# Side-chain swaps in a minibinder against a CHY-type domain-containing protein

The target was a CHY-type domain-containing protein from Corynebacterium.

Target sequence: MRGVAVDKQGRCSHYNSQRDVVANRCATCGTWWACYRCHDELADHPFGRMPLGELAAMCGVCGHEMTYAQYSARPQCPGCGHPFNPGCSLHAHLYFEVD

Starting binder sequence: LIKEFIKVQDKVRKLSKKKKEKLKKLLRQVVIKNELGFTEQETRNFVDDFLDLVAKSPKEKLGRRIRHLINNSKVFTEKLLSDFLKAIKKVINQ

All structures and binding effects described here were inferred by computation, not observed in experiments.

## Variant 1: Phe38 to glycine, His68 to tyrosine

With glycine in place of the binder's Phe38 and tyrosine in place of its His68, much predicted affinity was lost. Phe38 had rested against target Pro86, whereas glycine, which has no side chain, only grazed target Arg19. The new tyrosine kept histidine's contacts with target Tyr68 and Val98 and added Ala92, while binder Ser73 lost its hydrogen bond to target Ser89. The missing phenyl ring seemed the likelier cause, although neither swap was tried alone.

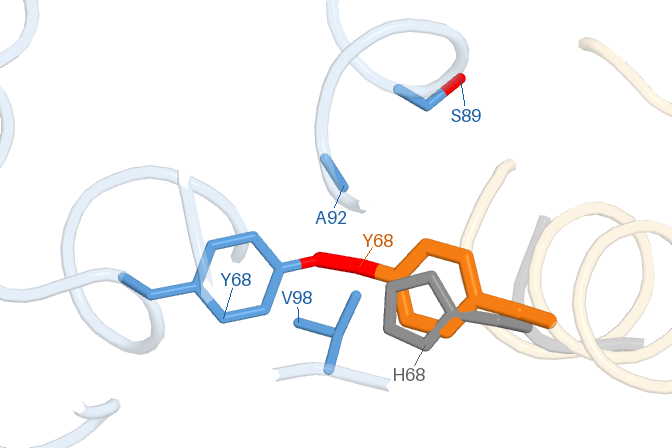
Tyrosine in place of binder His68, with the old side chain gray, the new one orange, and target Tyr68, Ser89, Ala92 and Val98 blue. Here and below, any dashes link polar atoms that lie close in one sampled model; the description keeps to bonds found in a majority of the models.

## Variant 2: Phe38 to tyrosine, Asp52 to tyrosine

Tyrosine in place of both Phe38 and Asp52 gave a binder predicted to be far poorer than its parent, still the starting design. Tyr38 stayed against target Pro86, but Tyr52 traded a salt bridge with target Arg37 for packing against target Tyr36. Binder Ser73 again lost its hydrogen bond. The new packing may have been a poor exchange for these polar contacts.

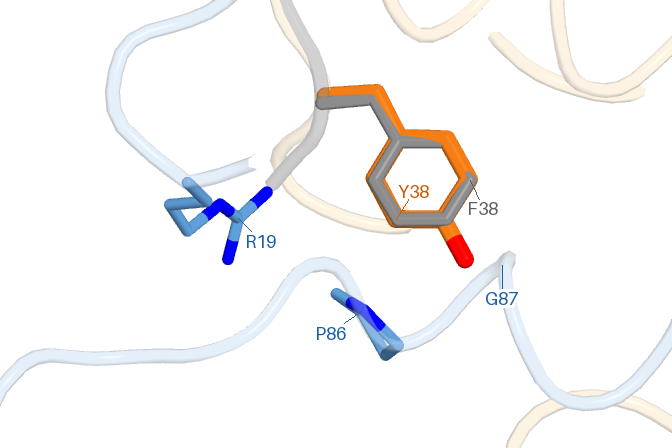
Tyrosine in place of binder Phe38, with target Arg19, Pro86 and Gly87.

## Variant 3: Arg65 to lysine

With lysine in place of binder Arg65, the target was expected to be held about equally tightly. Both side chains lay against target His93 from helix 4, but lysine lacked the salt bridge to target Asp99, and binder Asp49 slipped off target Leu90. That bridge appeared dispensable, at least while a long, positive side chain remained. The parent was kept.

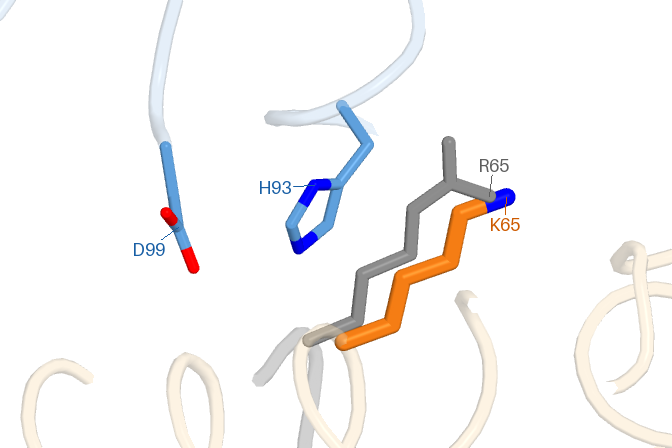
Lysine in place of binder Arg65, with target His93 and Asp99.

## Variant 4: Leu53 to phenylalanine, His68 to leucine

As a result of phenylalanine in place of binder Leu53 and leucine in place of His68, predicted affinity was gained. Leu53, on helix 3, had reached only target His93, while the larger ring also covered target Leu90. On helix 4, Leu68 kept contact with target Val98 but gave up the hydrogen bond and packing with target Tyr68. Fuller burial of the nonpolar Leu90 was a plausible reason, though the credit could not be divided. This variant became the parent.

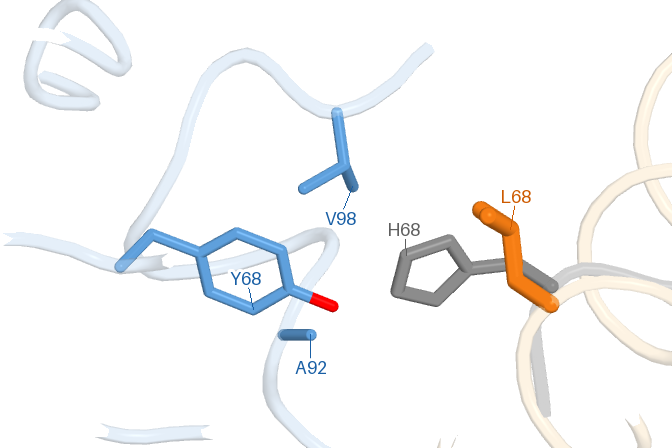
Leucine in place of binder His68, with target Tyr68, Ala92 and Val98.

## Variant 5: Leu69 to histidine

Histidine in place of Leu69 made a poorer binder than the new parent, by prediction. From helix 4, leucine had fitted against target Ser89 and Leu90, and histidine retained only Leu90. A flat, polar ring probably suited this spot less well, even though binder Gly37 gained a backbone hydrogen bond to target Arg19.

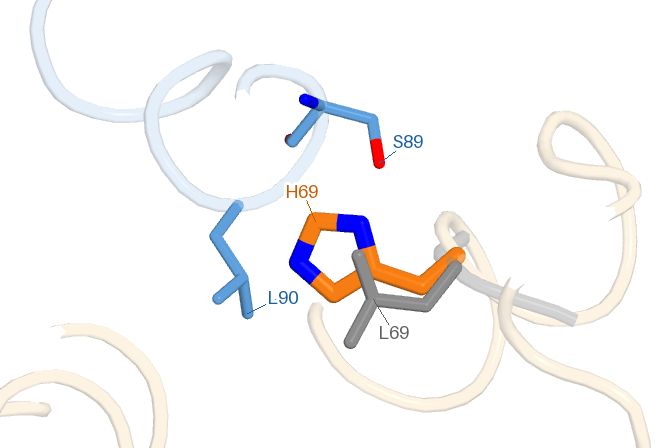
Histidine in place of binder Leu69, with target Ser89 and Leu90.

## Variant 6: Phe50 to tyrosine, Asn72 to tyrosine

With tyrosine in place of the binder's Phe50 and Asn72, a weaker hold on the target was predicted. Packing against target Leu90 dwindled to a marginal touch at position 50. Asn72 had hydrogen-bonded to target Tyr68, but its replacement found no lasting partner. Either loss could have mattered, and binder Gly37's renewed bond to target Arg19 evidently did not compensate.

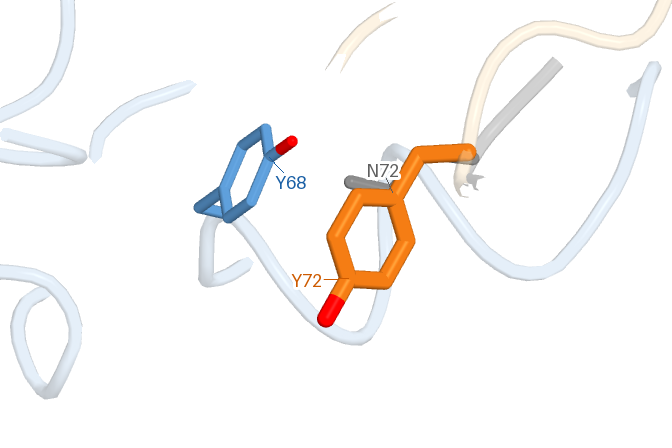
Tyrosine in place of binder Asn72, with target Tyr68.

## Variant 7: Glu42 to alanine

Alanine in place of binder Glu42 brought a large loss of computed affinity. From helix 3, glutamate had lain against target Ser17, hydrogen-bonded to it and formed a salt bridge with target Arg19. Alanine, short and uncharged, merely brushed target His14 and Tyr15. Binder Phe38 and Asp49 also lost their packing against target Pro86 and Tyr15 respectively, although binder Ser73 gained a hydrogen bond to the Pro86 backbone. The glutamate therefore seemed to help seat its neighbours too.

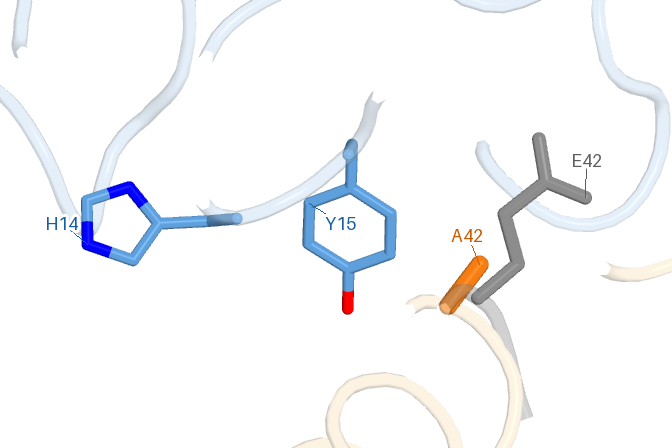
Alanine in place of binder Glu42, with target His14 and Tyr15 and the parent overlaid on the new pose.

## Variant 8: Lys20 to arginine, Val75 to isoleucine

Arginine in place of Lys20 and isoleucine in place of Val75 yielded a binder predicted to be better than the parent. Position 20, on helix 2, had no persistent target contact before or after. Loop residue 75 leaned on target Pro86 in both designs. Isoleucine's extra carbon may have improved that fit, but the unchanged contacts left the gain unexplained. Both swaps were carried forward.

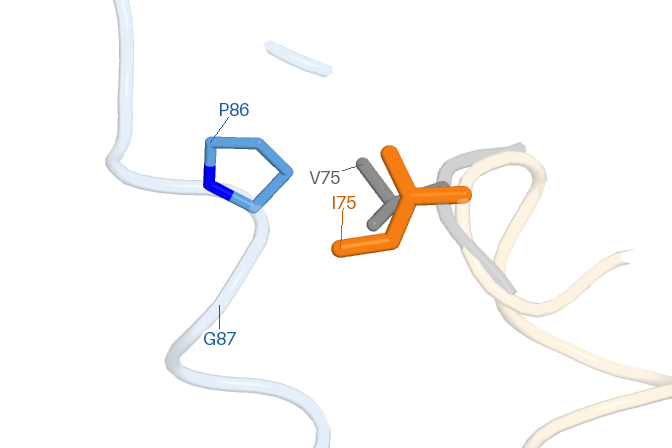
Isoleucine in place of binder Val75, with target Pro86 and Gly87.

## Variant 9: Phe38 to tyrosine, Leu69 to arginine

With tyrosine in place of binder Phe38 and arginine in place of Leu69, the target was expected to be held far more weakly. Tyr38 kept target Pro86 and added a hydrogen bond to the Gly87 backbone. Arg69 exchanged packing against target Ser89 and Leu90 for hydrogen bonds to the Ser89 backbone and His93. Binder Lys61 also moved away from the similarly charged target Arg49. These apparent benefits may have been outweighed by putting a charge where leucine had covered nonpolar surface.

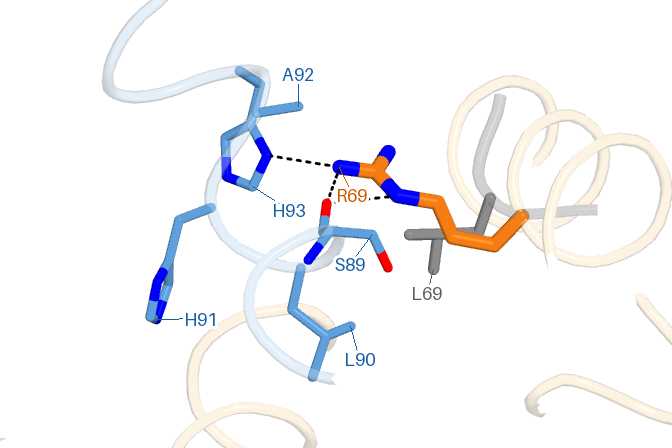
Arginine in place of binder Leu69, with target residues Ser89 through His93.

## Variant 10: Glu42 to tryptophan

As a result of tryptophan in place of binder Glu42, modelled affinity fell. The links to target Ser17 and Arg19 gave way to packing against Tyr15 and a hydrogen bond to Asp20. Nearby, binder Phe38 shifted from target Pro86 to Ser17, binder Asn45 gained contacts, and binder Gln41 and Asp49 lost some. The indole's new interactions might explain why it cost less than alanine had, but neither matched glutamate.

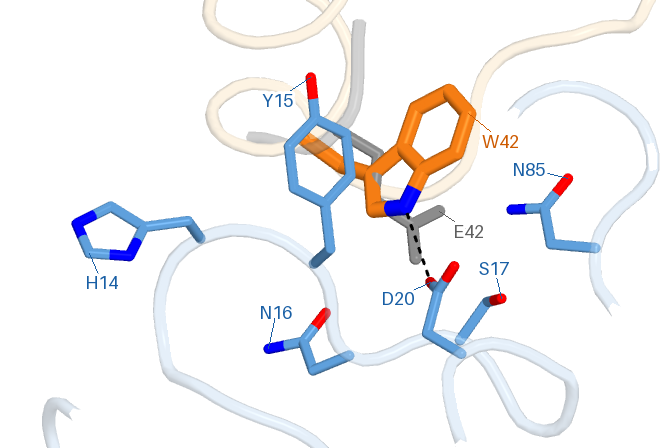
Tryptophan in place of binder Glu42, with target Tyr15, Ser17 and Asp20 and the parent overlaid on the new pose.

## Variant 11: Arg65 to asparagine, Ser73 to isoleucine

Asparagine in place of Arg65 and isoleucine in place of Ser73 produced a far poorer binder in the predictions. Unlike lysine earlier, the short asparagine scarcely reached target His93, and it too lacked the bridge to target Asp99. Ile73 touched target Ser89 but had no hydroxyl to bond with it. Either swap could have been responsible, and new packing between binder Lys61 and target Asp99 did not rescue the pair.

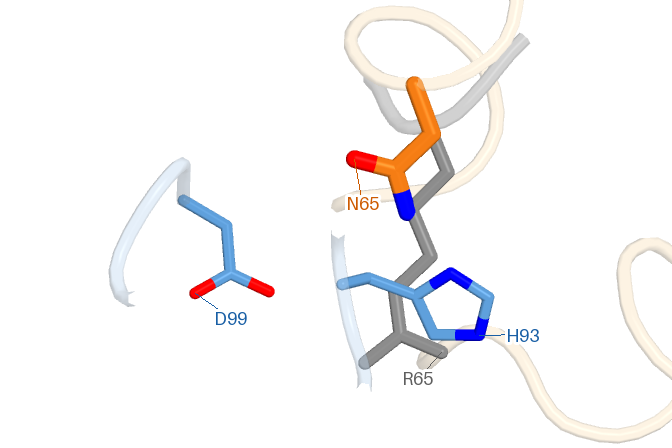
Asparagine in place of binder Arg65, with target His93 and Asp99.

## Variant 12: Phe53 to threonine, Ser73 to isoleucine

With threonine in place of binder Phe53 and isoleucine in place of Ser73, a much weaker hold was predicted. The small threonine hardly met target Leu90 and His93, which the ring had spanned, and Ile73 again replaced the hydrogen bond to target Ser89 with packing. The result fitted a need for bulk at position 53, but Ile73 was common to this variant and the last and could have harmed both.

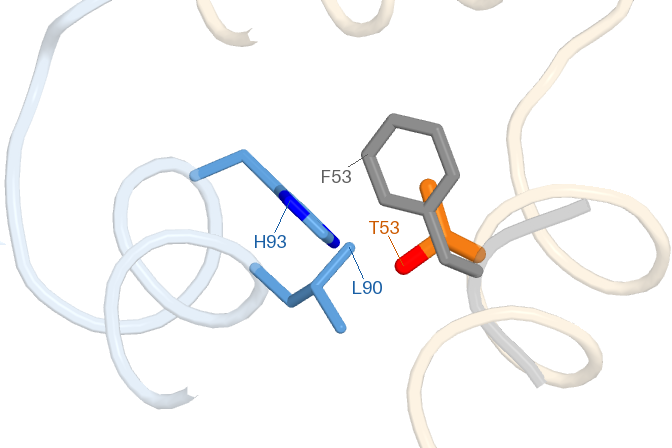
Threonine in place of binder Phe53, with target Leu90 and His93.

## Variant 13: Leu68 to valine

With valine in place of binder Leu68, predicted affinity was essentially neither gained nor lost. Valine still reached target Val98, suggesting that a smaller aliphatic group sufficed. Elsewhere, binder Arg65 gained packing against target Asp99, and binder Gln41 lost a hydrogen bond to target Asn16. The parent retained leucine.

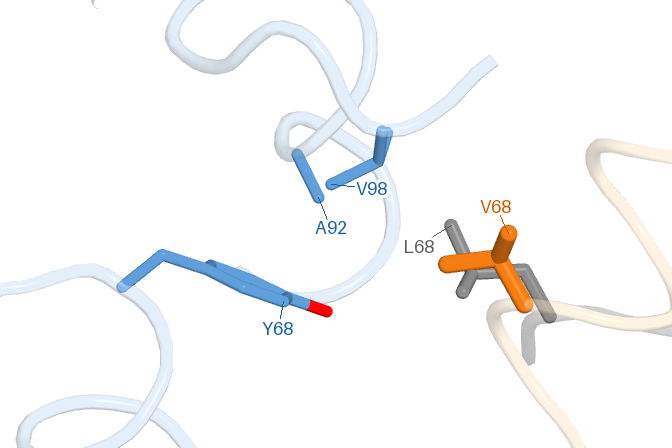
Valine in place of binder Leu68, with target Tyr68, Ala92 and Val98.

## Variant 14: Leu69 to phenylalanine, Phe76 to methionine

Phenylalanine in place of Leu69 and methionine in place of Phe76 gave a binder computed to be poorer than the parent. Phe69 preserved the contacts with target Ser89 and Leu90, but the flexible Met76 did not stay against Leu90 as the loop's ring had. Reduced cover of that leucine was one possible cause, and an awkward fit of the bulkier Phe69 another.

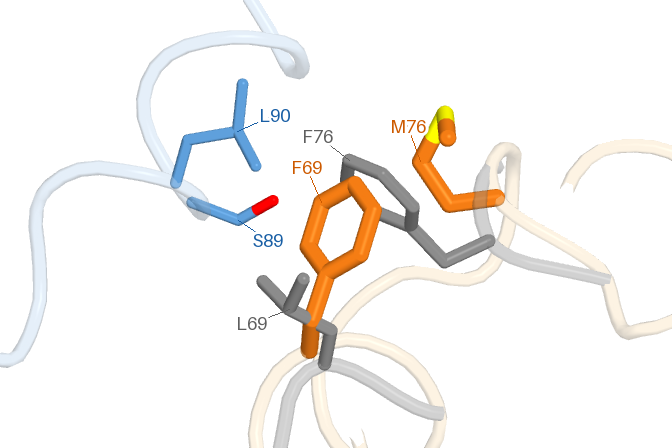
Phenylalanine in place of binder Leu69 and methionine in place of Phe76, with target Ser89 and Leu90.

## Variant 15: Glu42 to arginine, Phe50 to aspartate

With arginine in place of binder Glu42 and aspartate in place of Phe50, the expected grip on the target was far weaker. The binder could not be placed reliably, so its new contacts were unknown. Judging from the parent, one swap put a positive charge near target Arg19 and the other a negative charge against the nonpolar target Leu90, both probably unfavourable.

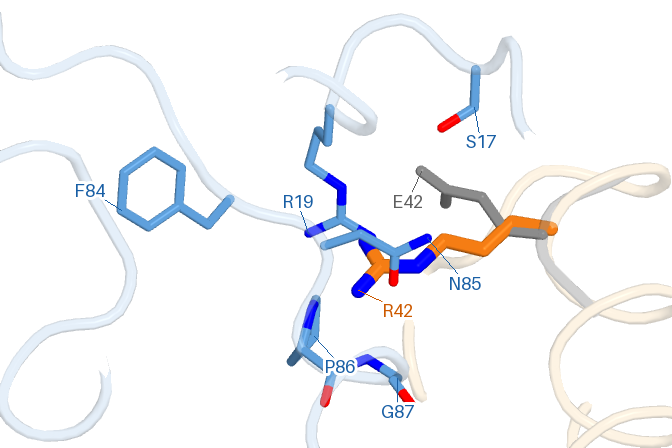
Arginine in place of binder Glu42, overlaid on the parent's pose, with target Ser17, Arg19 and Pro86.

## Variant 16: Asp49 to tryptophan, Phe76 to isoleucine

As a result of tryptophan in place of binder Asp49 and isoleucine in place of Phe76, predicted affinity dropped sharply. Again, the modelled arrangement was too uncertain to interpret. In the parent, Asp49 had hydrogen-bonded to target Tyr15 and His91 and paired with target Arg37, a network that a bulky, neutral indole was unlikely to reproduce. Removing the Phe76 ring from target Leu90 may also have contributed.

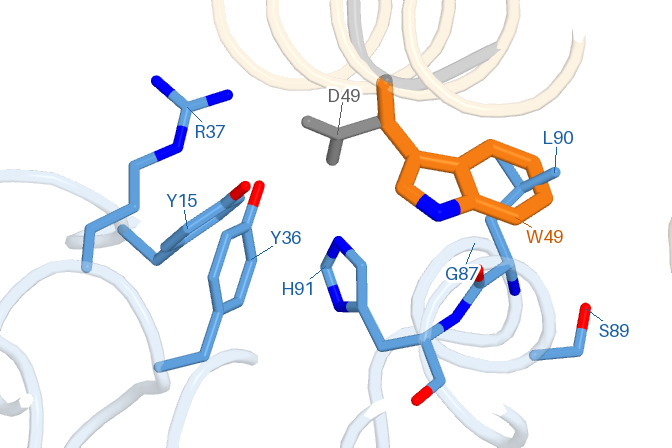
Tryptophan in place of binder Asp49, overlaid on the parent's pose, with target Tyr15, Arg37, Leu90 and His91.

## Variant 17: Asn72 to threonine

Threonine in place of Asn72 made a better binder than the parent, according to the prediction. Both side chains, on helix 4, only skimmed target Tyr68 and Ser72 in this comparison, so the contacts offered no explanation. The swap was carried into the parent.

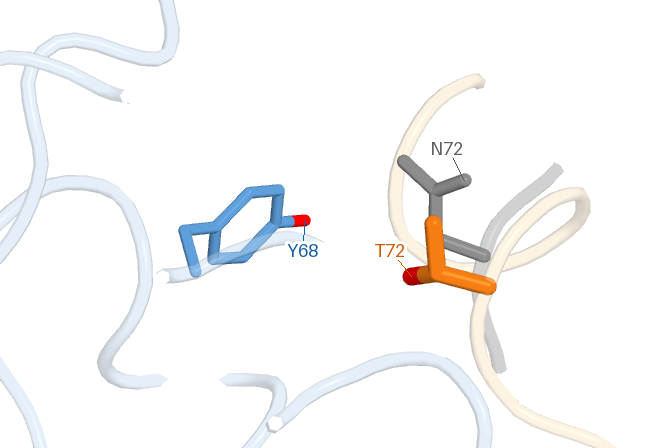
Threonine in place of binder Asn72, with target Tyr68.

## Variant 18: Phe38 to tyrosine, Thr72 to histidine

With tyrosine in place of binder Phe38 and histidine in place of Thr72, the target was predicted to be held more weakly. Tyr38 remained on target Pro86 and hydrogen-bonded to target Asn85 and the Gly87 backbone. His72 settled against target Ser72, and binder Ser73 bonded to the backbone of target Pro86. These additions did not account for the decline, although new hydrogen bonds often fail to repay the cost of stripping water from polar groups.

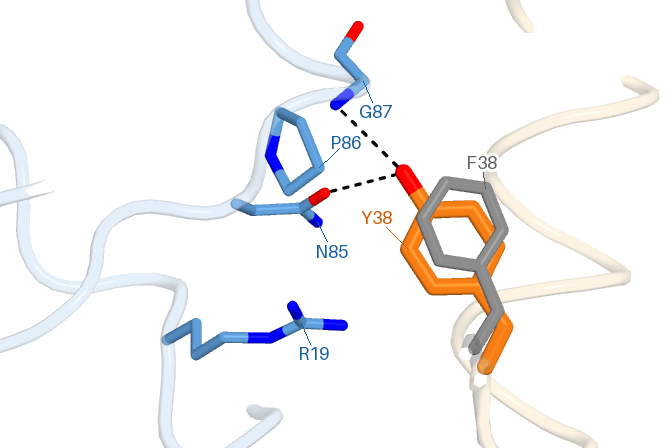
Tyrosine in place of binder Phe38, with target Arg19, Asn85, Pro86 and Gly87.

## Variant 19: Asn45 to tyrosine

Tyrosine in place of binder Asn45 led to a loss of computed affinity. This helix 3 position still rested on target Tyr15, but its hydrogen bonding moved from the backbone of target His14 to the backbone and side chain of target Asn16. The compact amide may have fitted this loop better, though the contacts gave no clear reason.

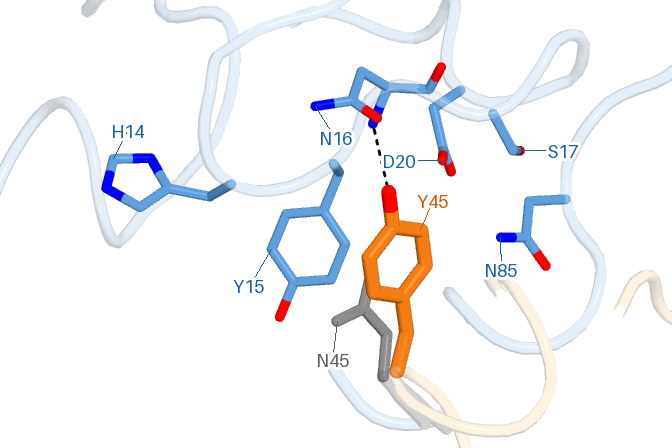
Tyrosine in place of binder Asn45, with target His14, Tyr15 and Asn16.

## The final design and what the target favoured

Variant 17 was the best design, predicted to be far better than the start and modelled with a confident interface. It carried arginine in place of Lys20, phenylalanine in place of Leu53, leucine in place of His68, threonine in place of Asn72 and isoleucine in place of Val75.

Final binder sequence: LIKEFIKVQDKVRKLSKKKREKLKKLLRQVVIKNELGFTEQETRNFVDDFLDFVAKSPKEKLGRRIRLLINTSKIFTEKLLSDFLKAIKKVINQ

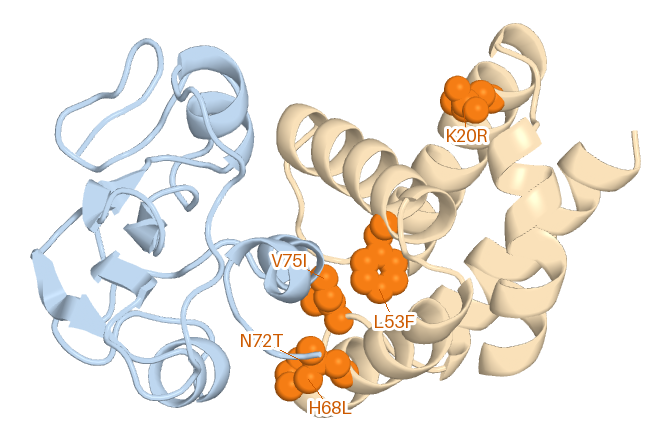
The final complex, with the target pale blue, the binder pale orange and the side chains that differ from the start as orange spheres.

The predictions favoured a nonpolar enclosure around target Leu90, built from binder Phe46, Phe50, Phe53, Leu69 and Phe76. Beside it, binder Phe38 and Ile75 covered target Pro86. They also favoured two acidic anchors on helix 3: Glu42, facing target Ser17 and Arg19, and Asp49, facing target Tyr15, Arg37 and His91. The evidence was most direct for Glu42 and Leu69, each of which was swapped alone.

Elsewhere on the binder, arginine or lysine served at position 65 against target His93, and leucine or valine at position 68 against target Val98. Asparagine was preferred to tyrosine at position 45, and threonine to asparagine at position 72.

The predictions argued against removing either acidic anchor, or putting small, polar or charged side chains around target Leu90. Variants that replaced binder Phe38, Ser73 or Phe76 also consistently fared worse, though always with a second swap present. Extra hydrogen bonds were no assurance of improvement, and the favoured designs kept the nonpolar packing and both anchors together.